Fitting a nanobody around a loop tryptophan

A tryptophan sits in a loop of our target, an AP2/ERF domain-containing protein from bacteria, close to a helix carrying both charged and oily side chains. This is the site our nanobody faces. All structures and outcomes here come from computer prediction, and real binding may differ.

Target sequence: MAYRLKYRTKDRSTDYFFSFEQKGREWRAYIEWQPSYNNRATDAHSTHRRSDGNRKYVCWNHPLKSLEEAKKVAALWADNTQKYIRTGQKF

Starting nanobody: QVQLVESGGGLVQPGGSLRLSCAASGFSISNYDMYWVRQAPGKGPEWLSHMNAFGDDIKYTDSVKGRFTISRDNAKNTLYLQMNSLKPDDTAVYYCVANYPFSPGKKYWGQGTQVTVSS

Modelled complex:
Amino acid sequence: MAYRLKYRTKDRSTDYFFSFEQKGREWRAYIEWQPSYNNRATDAHSTHRRSDGNRKYVCWNHPLKSLEEAKKVAALWADNTQKYIRTGQKF
Amino acid sequence: QVQLVESGGGLVQPGGSLRLSCAASGFSISNYDMYWVRQAPGKGPEWLSHMNAFGDDIKYTDSVKGRFTISRDNAKNTLYLQMNSLKPDDTAVYYCVANYPFSPGKKYWGQGTQVTVSS
Repeated sequence: MAYRLKYRTKDRSTDYFFSFEQKGREWRAYIEWQPSYNNRATDAHSTHRRSDGNRKYVCWNHPLKSLEEAKKVAALWADNTQKYIRTGQKF
Repeated sequence: QVQLVESGGGLVQPGGSLRLSCAASGFSISNYDMYWVRQAPGKGPEWLSHMNAFGDDIKYTDSVKGRFTISRDNAKNTLYLQMNSLKPDDTAVYYCVANYPFSPGKKYWGQGTQVTVSS
């Protein structure tokens, strides 16, 4: 089972790097690398990230129940994040 | 702006069929958990069916299993409810609901479409 993902955004502009860890019955998609937010707001509400010490992981509307779900959520978050970085349009 | 618009309701005889549509604008339904909810007169809302954002987890309440089918067409940005073997107890206003993906508690509701099953 792969615990890492290199994801090329749909606009093909950049790669995002994730790692996945099971925490109890839930999975977390940790953001290992992403492009800079530049001048965009970086607060949790603007970026949909939660903190775990120095690490951040993708926020979702319910607990992630499988590695496959977590990978799909990470990909979706990356595409929305890249659009936010490029345009300033909040998601 | 985010909008959900239901259509396809109407009057139908018992045993008949209807197909409801829910057209979304302002967002792509391919990113959202989607639901059908109905509310009959004098009753609380009943959550009939759920399809997750990725289309691979579909659930139905017992009262509609085998008779109703949720589906989506991402190219048309539209959610559907095929309703077969309709009964008078299915009479209600039917709502489409979209659950925002990146934080809990944020849902968008359509205005509803009336379905009446009567002889």

Both chains are numbered sequentially, with no antibody numbering scheme. At the start, the nanobody's CDR3 loop lies against that tryptophan, target W60, and its neighbour N61, while CDR1 and CDR2 reach the helix around target K72 and L76. Every swap is in the nanobody, and each mutant is built from and compared with the current lead, initially the starting design.

1. Problem: What happens with D56N and Y100Q together? D56 in CDR2 forms a salt bridge with target K72, while Y100 in CDR3 packs against target H48 and F91 and hydrogen-bonds to both and to N61. Solution: The mutant is predicted to bind worse, and the lead stands. No reliable pose emerges. Losing either the charge or the aromatic ring could be responsible.

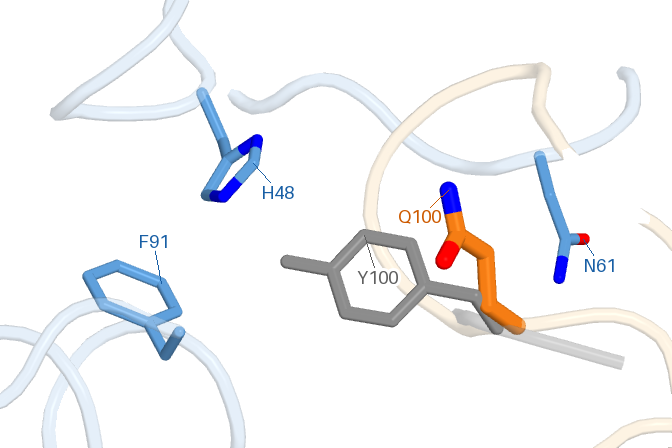
Y100Q near target H48, N61 and F91, with the old side chain gray, the new one orange and target residues blue. Each close-up shows one of several predicted models, with close polar atoms joined by dashes; the text follows the consensus of the predictions, so the two can differ.

2. Problem: How do N99H and F102A fare in CDR3? N99 grazes target N61, and F102 nestles among target H48, W60, L76, W77, N80 and F91. Solution: The pair is predicted to be strongly deleterious, with no trustworthy pose. A methyl group probably cannot fill the space of a phenyl ring, though the histidine may share the blame.

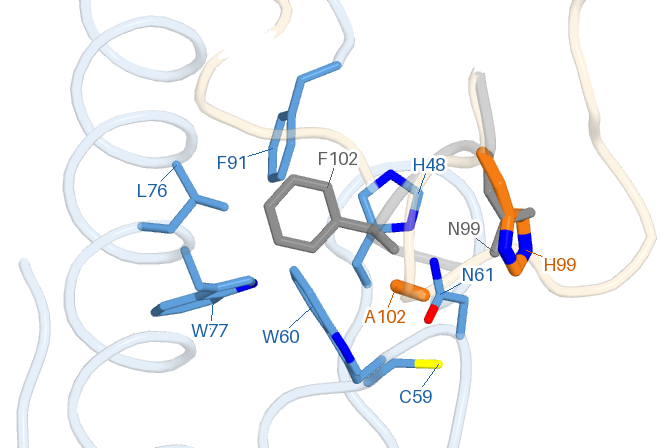
F102A and N99H, laid onto the earlier pose, near target H48, W60, N61, L76, W77 and F91.

3. Problem: What about A53V with N99S? A53 in CDR2 only brushes target W60, as N99 does target N61. Solution: This mutant is predicted to bind better and becomes the current lead. V53 packs against target W60 and L76, while S99 has no stable contact. Nanobody N31 trades its packing on target L76 for a hydrogen bond to N80. Valine plausibly fills a hydrophobic gap, but either swap could supply the gain.

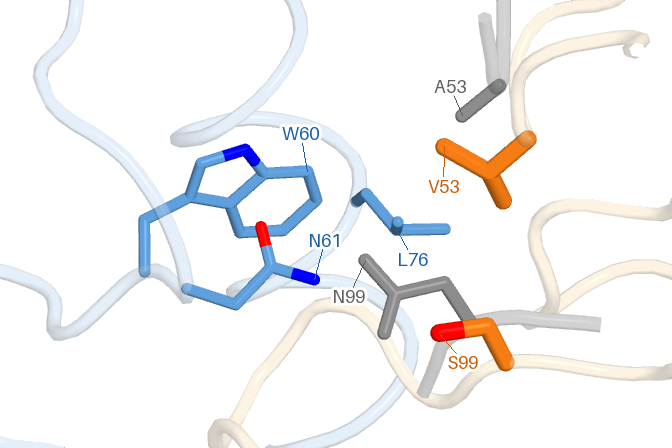
A53V and N99S with target W60, N61 and L76.

4. Problem: What does F54I do? This CDR2 phenylalanine lies against target W60, K72, V73 and L76. Solution: The swap is predicted to be beneficial and is carried forward. The pose shifts, placing I54 against target E68, E69 and K72. Nanobody D56 loses its salt bridge, but N31 now hydrogen-bonds to target K72, and nanobody D33 to target H62. The smaller, branched side chain may let the loops settle differently while covering the carbon stems of charged residues.

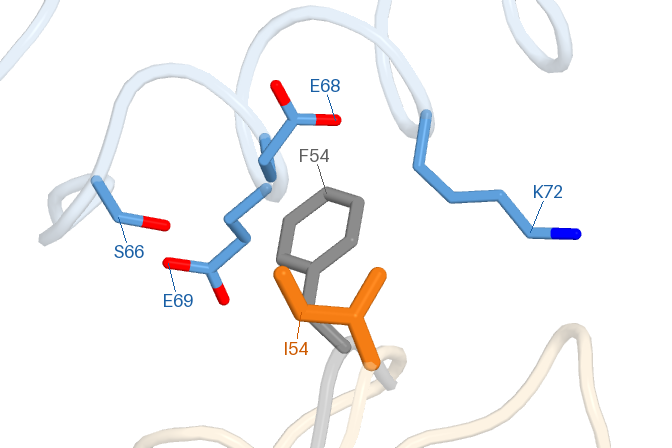
F54I beside target S66, E68, E69 and K72, with the old binder laid onto the new pose.

5. Problem: What if S99N restores the original asparagine? S99 is now in slight contact with target N61. Solution: The reversal is predicted to bind far worse, so serine stays. N99 also just skims target N61, but nanobody F102 and S103 lose their backbone hydrogen bonds to it. A smaller residue here probably helps CDR3 lie against the target loop.

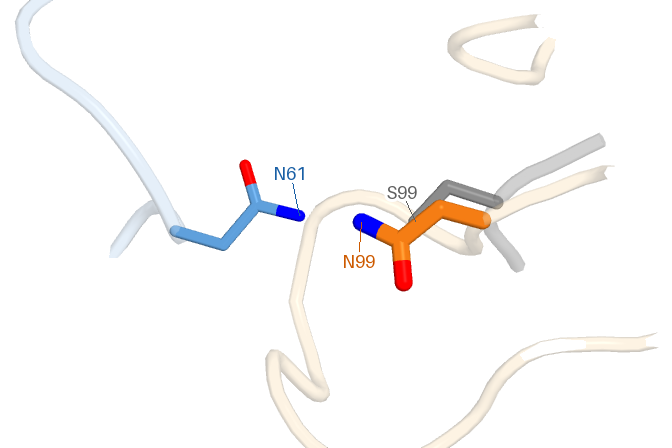
S99N next to target N61.

6. Problem: How does D56E, one carbon longer, compare? D56 now hydrogen-bonds to target S66 and sits near the like charge of target E69. Solution: A strongly deleterious effect is predicted. E56 hardly reaches S66, nanobody V53 leaves target W60, and the backbone bonds from F102 and S103 to target N61 disappear. Aspartate's short reach seems to matter, since the charge is unchanged.

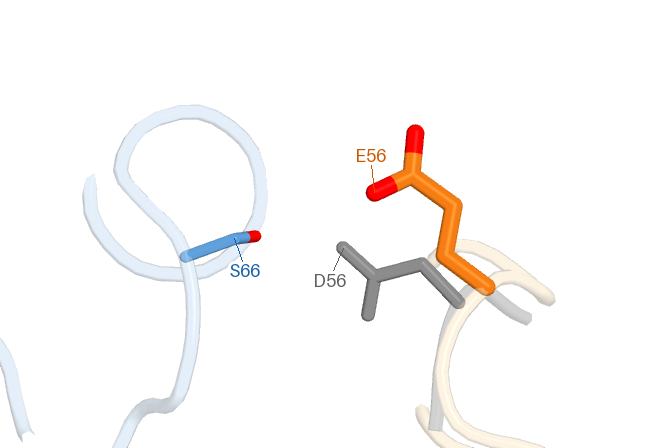
D56E next to target S66.

7. Problem: What follows from N52L? N52 in CDR2 rests against target E69 and hydrogen-bonds to it. Solution: The mutant is predicted to bind much worse. The pose moves, L52 finds no lasting contact, and nanobody N31 lets go of target K72 and L76. Leucine is close to asparagine in size but cannot donate a side-chain hydrogen bond, which is the likely problem.

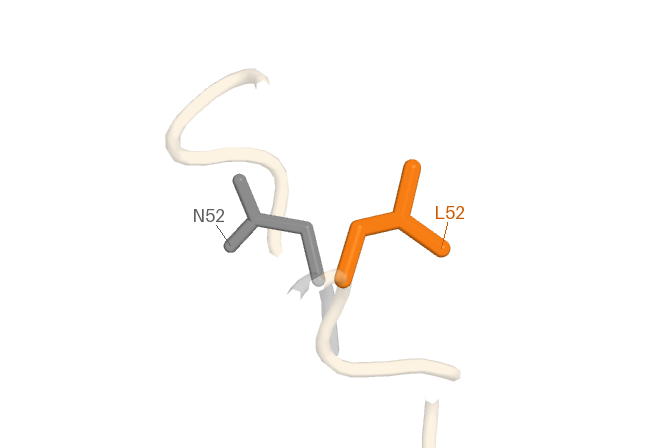
N52L, with the old binder laid onto the new pose and no target residue close enough to draw.

8. Problem: What is the effect of D57W? D57 in CDR2 makes a salt bridge with target K65. Solution: Tryptophan is predicted to bind better, giving a new current lead. W57 packs against target H62 and K65 and hydrogen-bonds to E69. An indole offers a broad face and an NH donor, which may outweigh an exposed salt bridge. The swap also removes a negative charge from a loop facing glutamates.

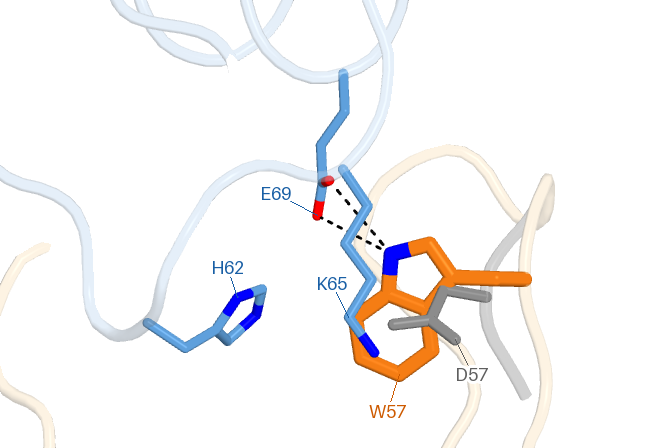
D57W among target H62, K65 and E69.

9. Problem: How does P101V play out? P101 in CDR3 leans on target W60. Solution: It is predicted to be highly deleterious. V101 still touches W60 and makes a backbone hydrogen bond with target N61, but the pose shifts. Nanobody N31 loses target K72 and L76, and D33 loses target H62. Proline's rigid ring probably shapes the loop in a way valine cannot.

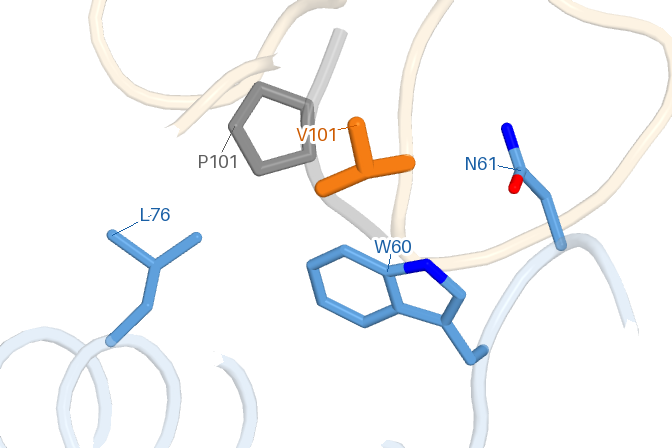
P101V with target W60, N61 and L76.

10. Problem: What comes of pairing N31Y with P104T? N31 in CDR1 hydrogen-bonds to target K72 and packs on L76, while P104 in CDR3 rests on target N61. Solution: The pair is predicted to bind far worse, and its pose is too uncertain to read. Tyrosine may crowd the helix, or threonine may loosen CDR3.

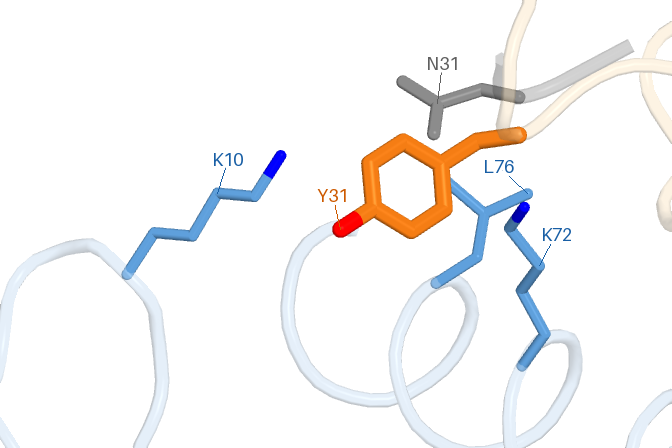
N31Y near target K10, K72 and L76.

11. Problem: And P104S alone, changing the proline that rests on target N61? Solution: This too is predicted to be strongly deleterious. S104 keeps only a glancing contact, F102 and S103 lose their backbone bonds to target N61, and nanobody W57 loses its bond to target E69. Proline likely holds the neighbouring backbone in position.

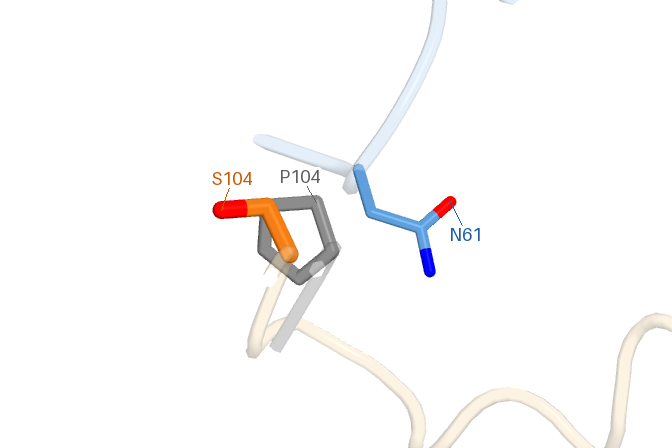
P104S next to target N61.

12. Problem: What does N52G do, removing the side chain that hydrogen-bonds to target E69? Solution: The mutant is predicted to bind far worse. G52 merely brushes target H62, and the bonds from nanobody N31 to target K72 and from D33 to target H62 vanish. Glycine and leucine both lack the amide, suggesting that its bond to E69 helps locate the nanobody.

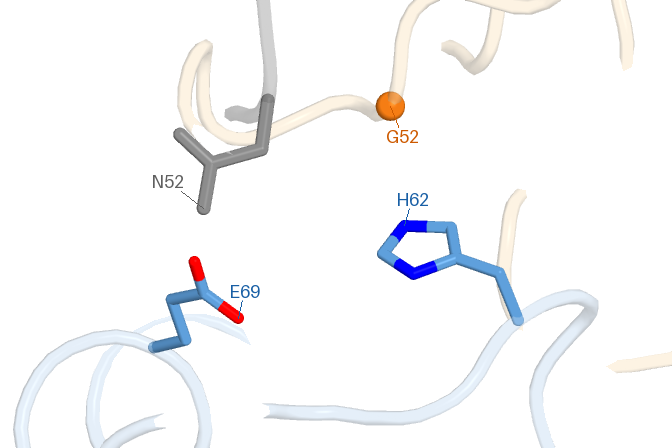
N52G near target H62 and E69.

13. Problem: How does N31L fare, at the asparagine touching target K72 and L76? Solution: Leucine is predicted to be very deleterious. It keeps the packing on L76 but cannot make the hydrogen bond to K72, and nanobody N52 comes away from target E69. Hydrophobic contact alone seems insufficient here.

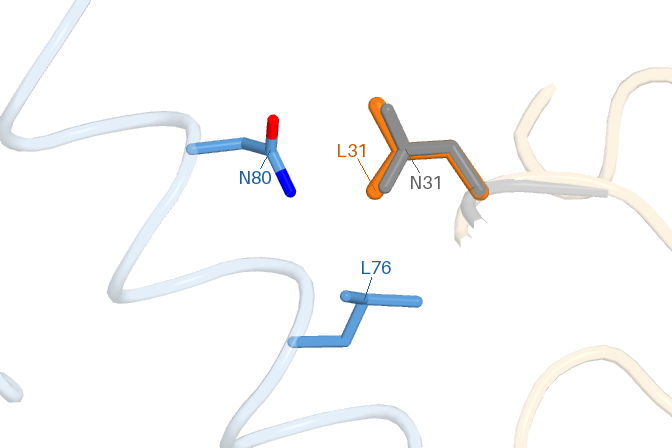
N31L near target L76 and N80, with the old binder laid onto the new pose.

14. Problem: What does the extra carbon of V53I bring? V53 sits against target W60 and K72. Solution: The mutant is predicted to bind worse. I53 touches the same residues, but nanobody S99, Y100 and F102 lose hydrogen bonds to target N61. Valine may already fill the space, so that more bulk nudges CDR3 away.

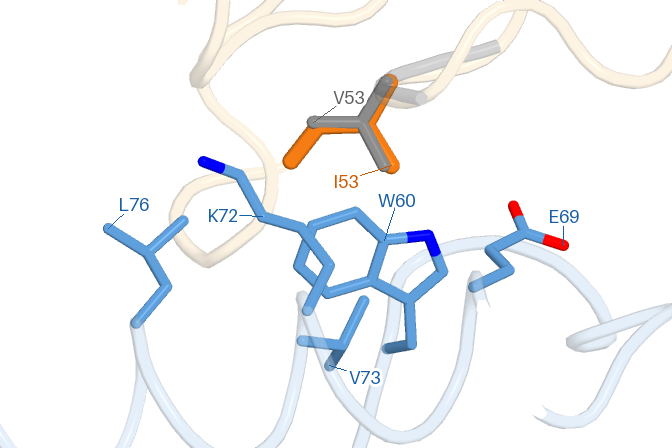
V53I among target W60, E69, K72, V73 and L76.

15. Problem: What about D33W? D33 in CDR1 hydrogen-bonds to target H62 and lies near the negative charge of target E69. Solution: The swap is predicted to bind much worse. W33 packs on H62 and bonds to E69, while nanobody W57 loses its own bond to E69, and F102 and S103 lose their backbone bonds to target N61. The new ring appears to disrupt more than it adds.

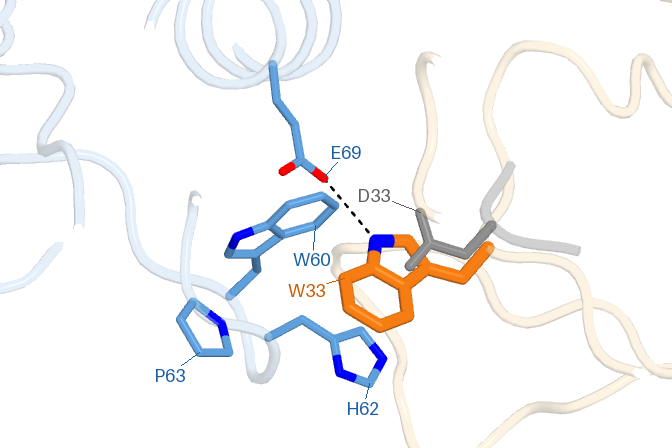
D33W among target W60, H62, P63 and E69.

16. Problem: How does I54R compare, where isoleucine packs against target E68, E69 and K72? Solution: Arginine is predicted to be strongly deleterious. It touches the same residues without forming a salt bridge to either glutamate. Nanobody N31 loses its bond to target K72, and D56 its bond to target S66. As with phenylalanine, the side chain may be too large for this arrangement.

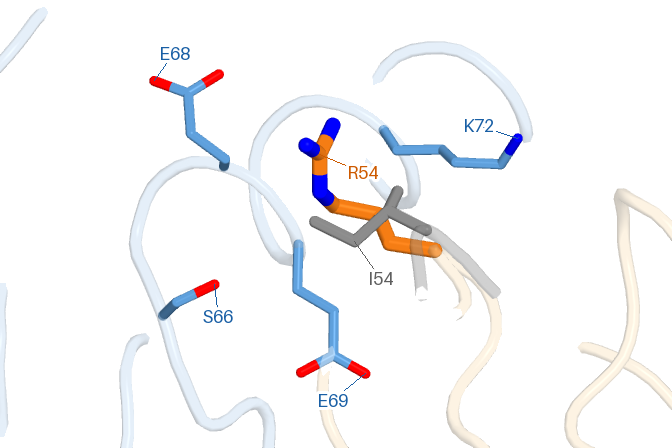
I54R beside target S66, E68, E69 and K72.

17. Problem: What does the charge reversal D56K do? D56 bonds to target S66, close to E69. Solution: This mutant is predicted to bind far worse. K56 forms a salt bridge with target E68, but the S66 bond is gone, as are W57's bond to target E69 and the backbone bonds from F102 and S103 to target N61. Longer side chains of either charge seem to unsettle the fit.

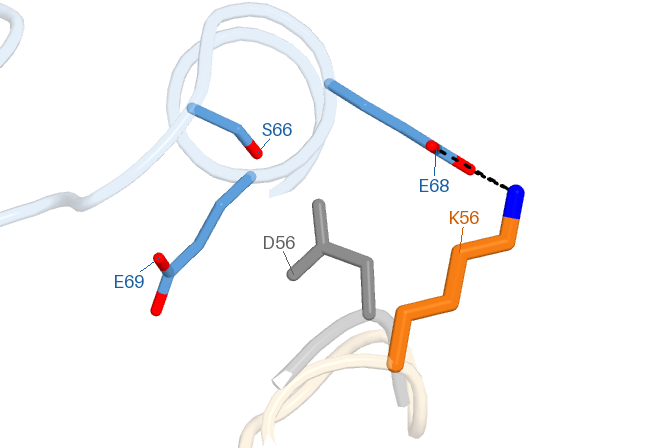
D56K near target S66, E68 and E69.

18. Problem: What happens with S103G? This CDR3 serine hydrogen-bonds to target N61 through its backbone. Solution: The effect is predicted to be highly deleterious. G103 only grazes target H48 and N61, F102 loses its backbone bonds to both, and P104 lifts off N61. Glycine's flexibility probably makes the loop's shape harder to hold.

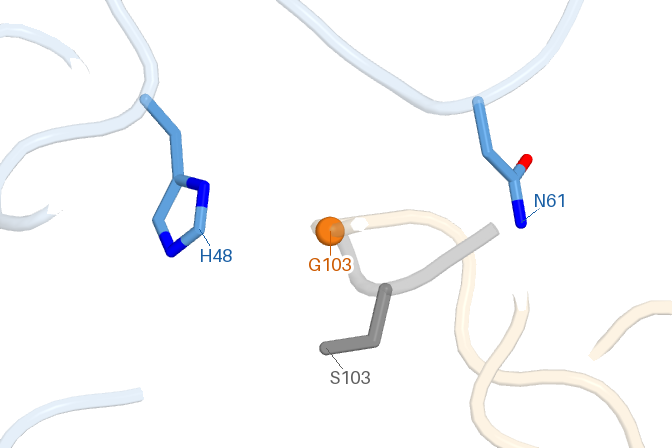
S103G near target H48 and N61.

19. Problem: How do S30G and S99N behave together? S30 in CDR1 makes a backbone hydrogen bond to target K72, and S99 now hydrogen-bonds to target N61. Solution: The pair is predicted to bind worse. Both bonds fade to light contacts, and nanobody W57 loses its bond to target E69. S99N was unfavourable alone in an earlier lead, so it may contribute here, but glycine's share is unknown.

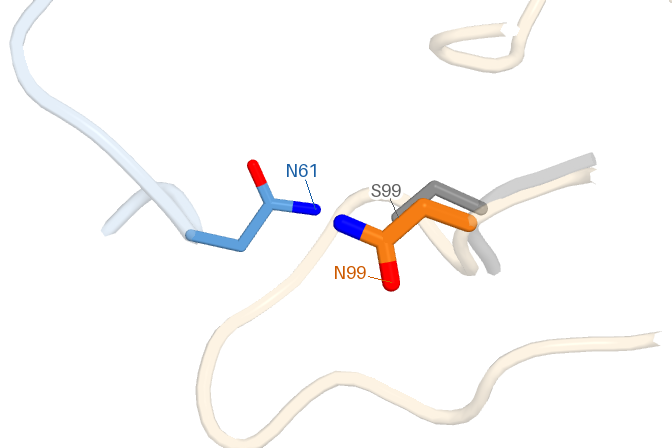
S99N next to target N61.

The best design overall is mutant 8, carrying A53V, F54I, D57W and N99S. It is predicted to bind far better than the start, with a confidently modelled interface.

Final nanobody: QVQLVESGGGLVQPGGSLRLSCAASGFSISNYDMYWVRQAPGKGPEWLSHMNVIGDWIKYTDSVKGRFTISRDNAKNTLYLQMNSLKPDDTAVYYCVASYPFSPGKKYWGQGTQVTVSS

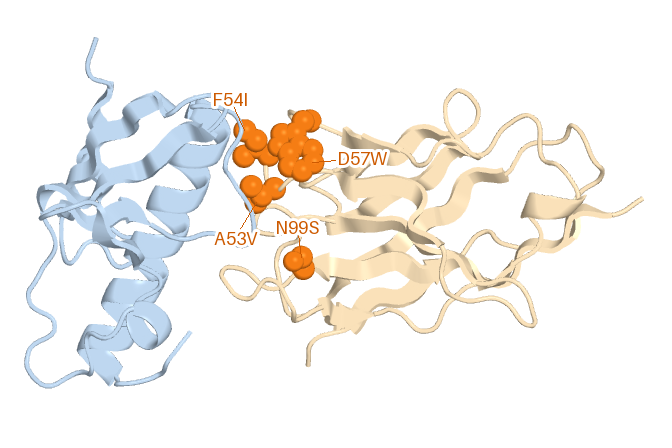
The final complex, target pale blue and nanobody pale orange, with side chains that differ from the start as orange spheres.

So what does this target want? The predictions favor a firmly shaped CDR3 whose backbone hydrogen-bonds to target N61, supported by a small serine at 99, prolines at 101 and 104, and serine over glycine at 103. F102 fills the pocket lined by target H48, W60, V73, L76, W77 and F91, though it was never changed alone.

In CDR2, the predictions favor modest branched side chains, V53 against target W60 and I54 along the helix, plus a tryptophan at 57 covering target H62 and K65. Short polar residues appear to set the alignment: nanobody N31 bonds to target K72, D33 to H62, N52 to E69 and D56 to S66.

The swaps to avoid make those polar residues longer or oilier, add bulk at 53 or 54, or loosen CDR3. Even a new salt bridge is predicted to be a poor trade when it comes with the loss of backbone bonds to target N61.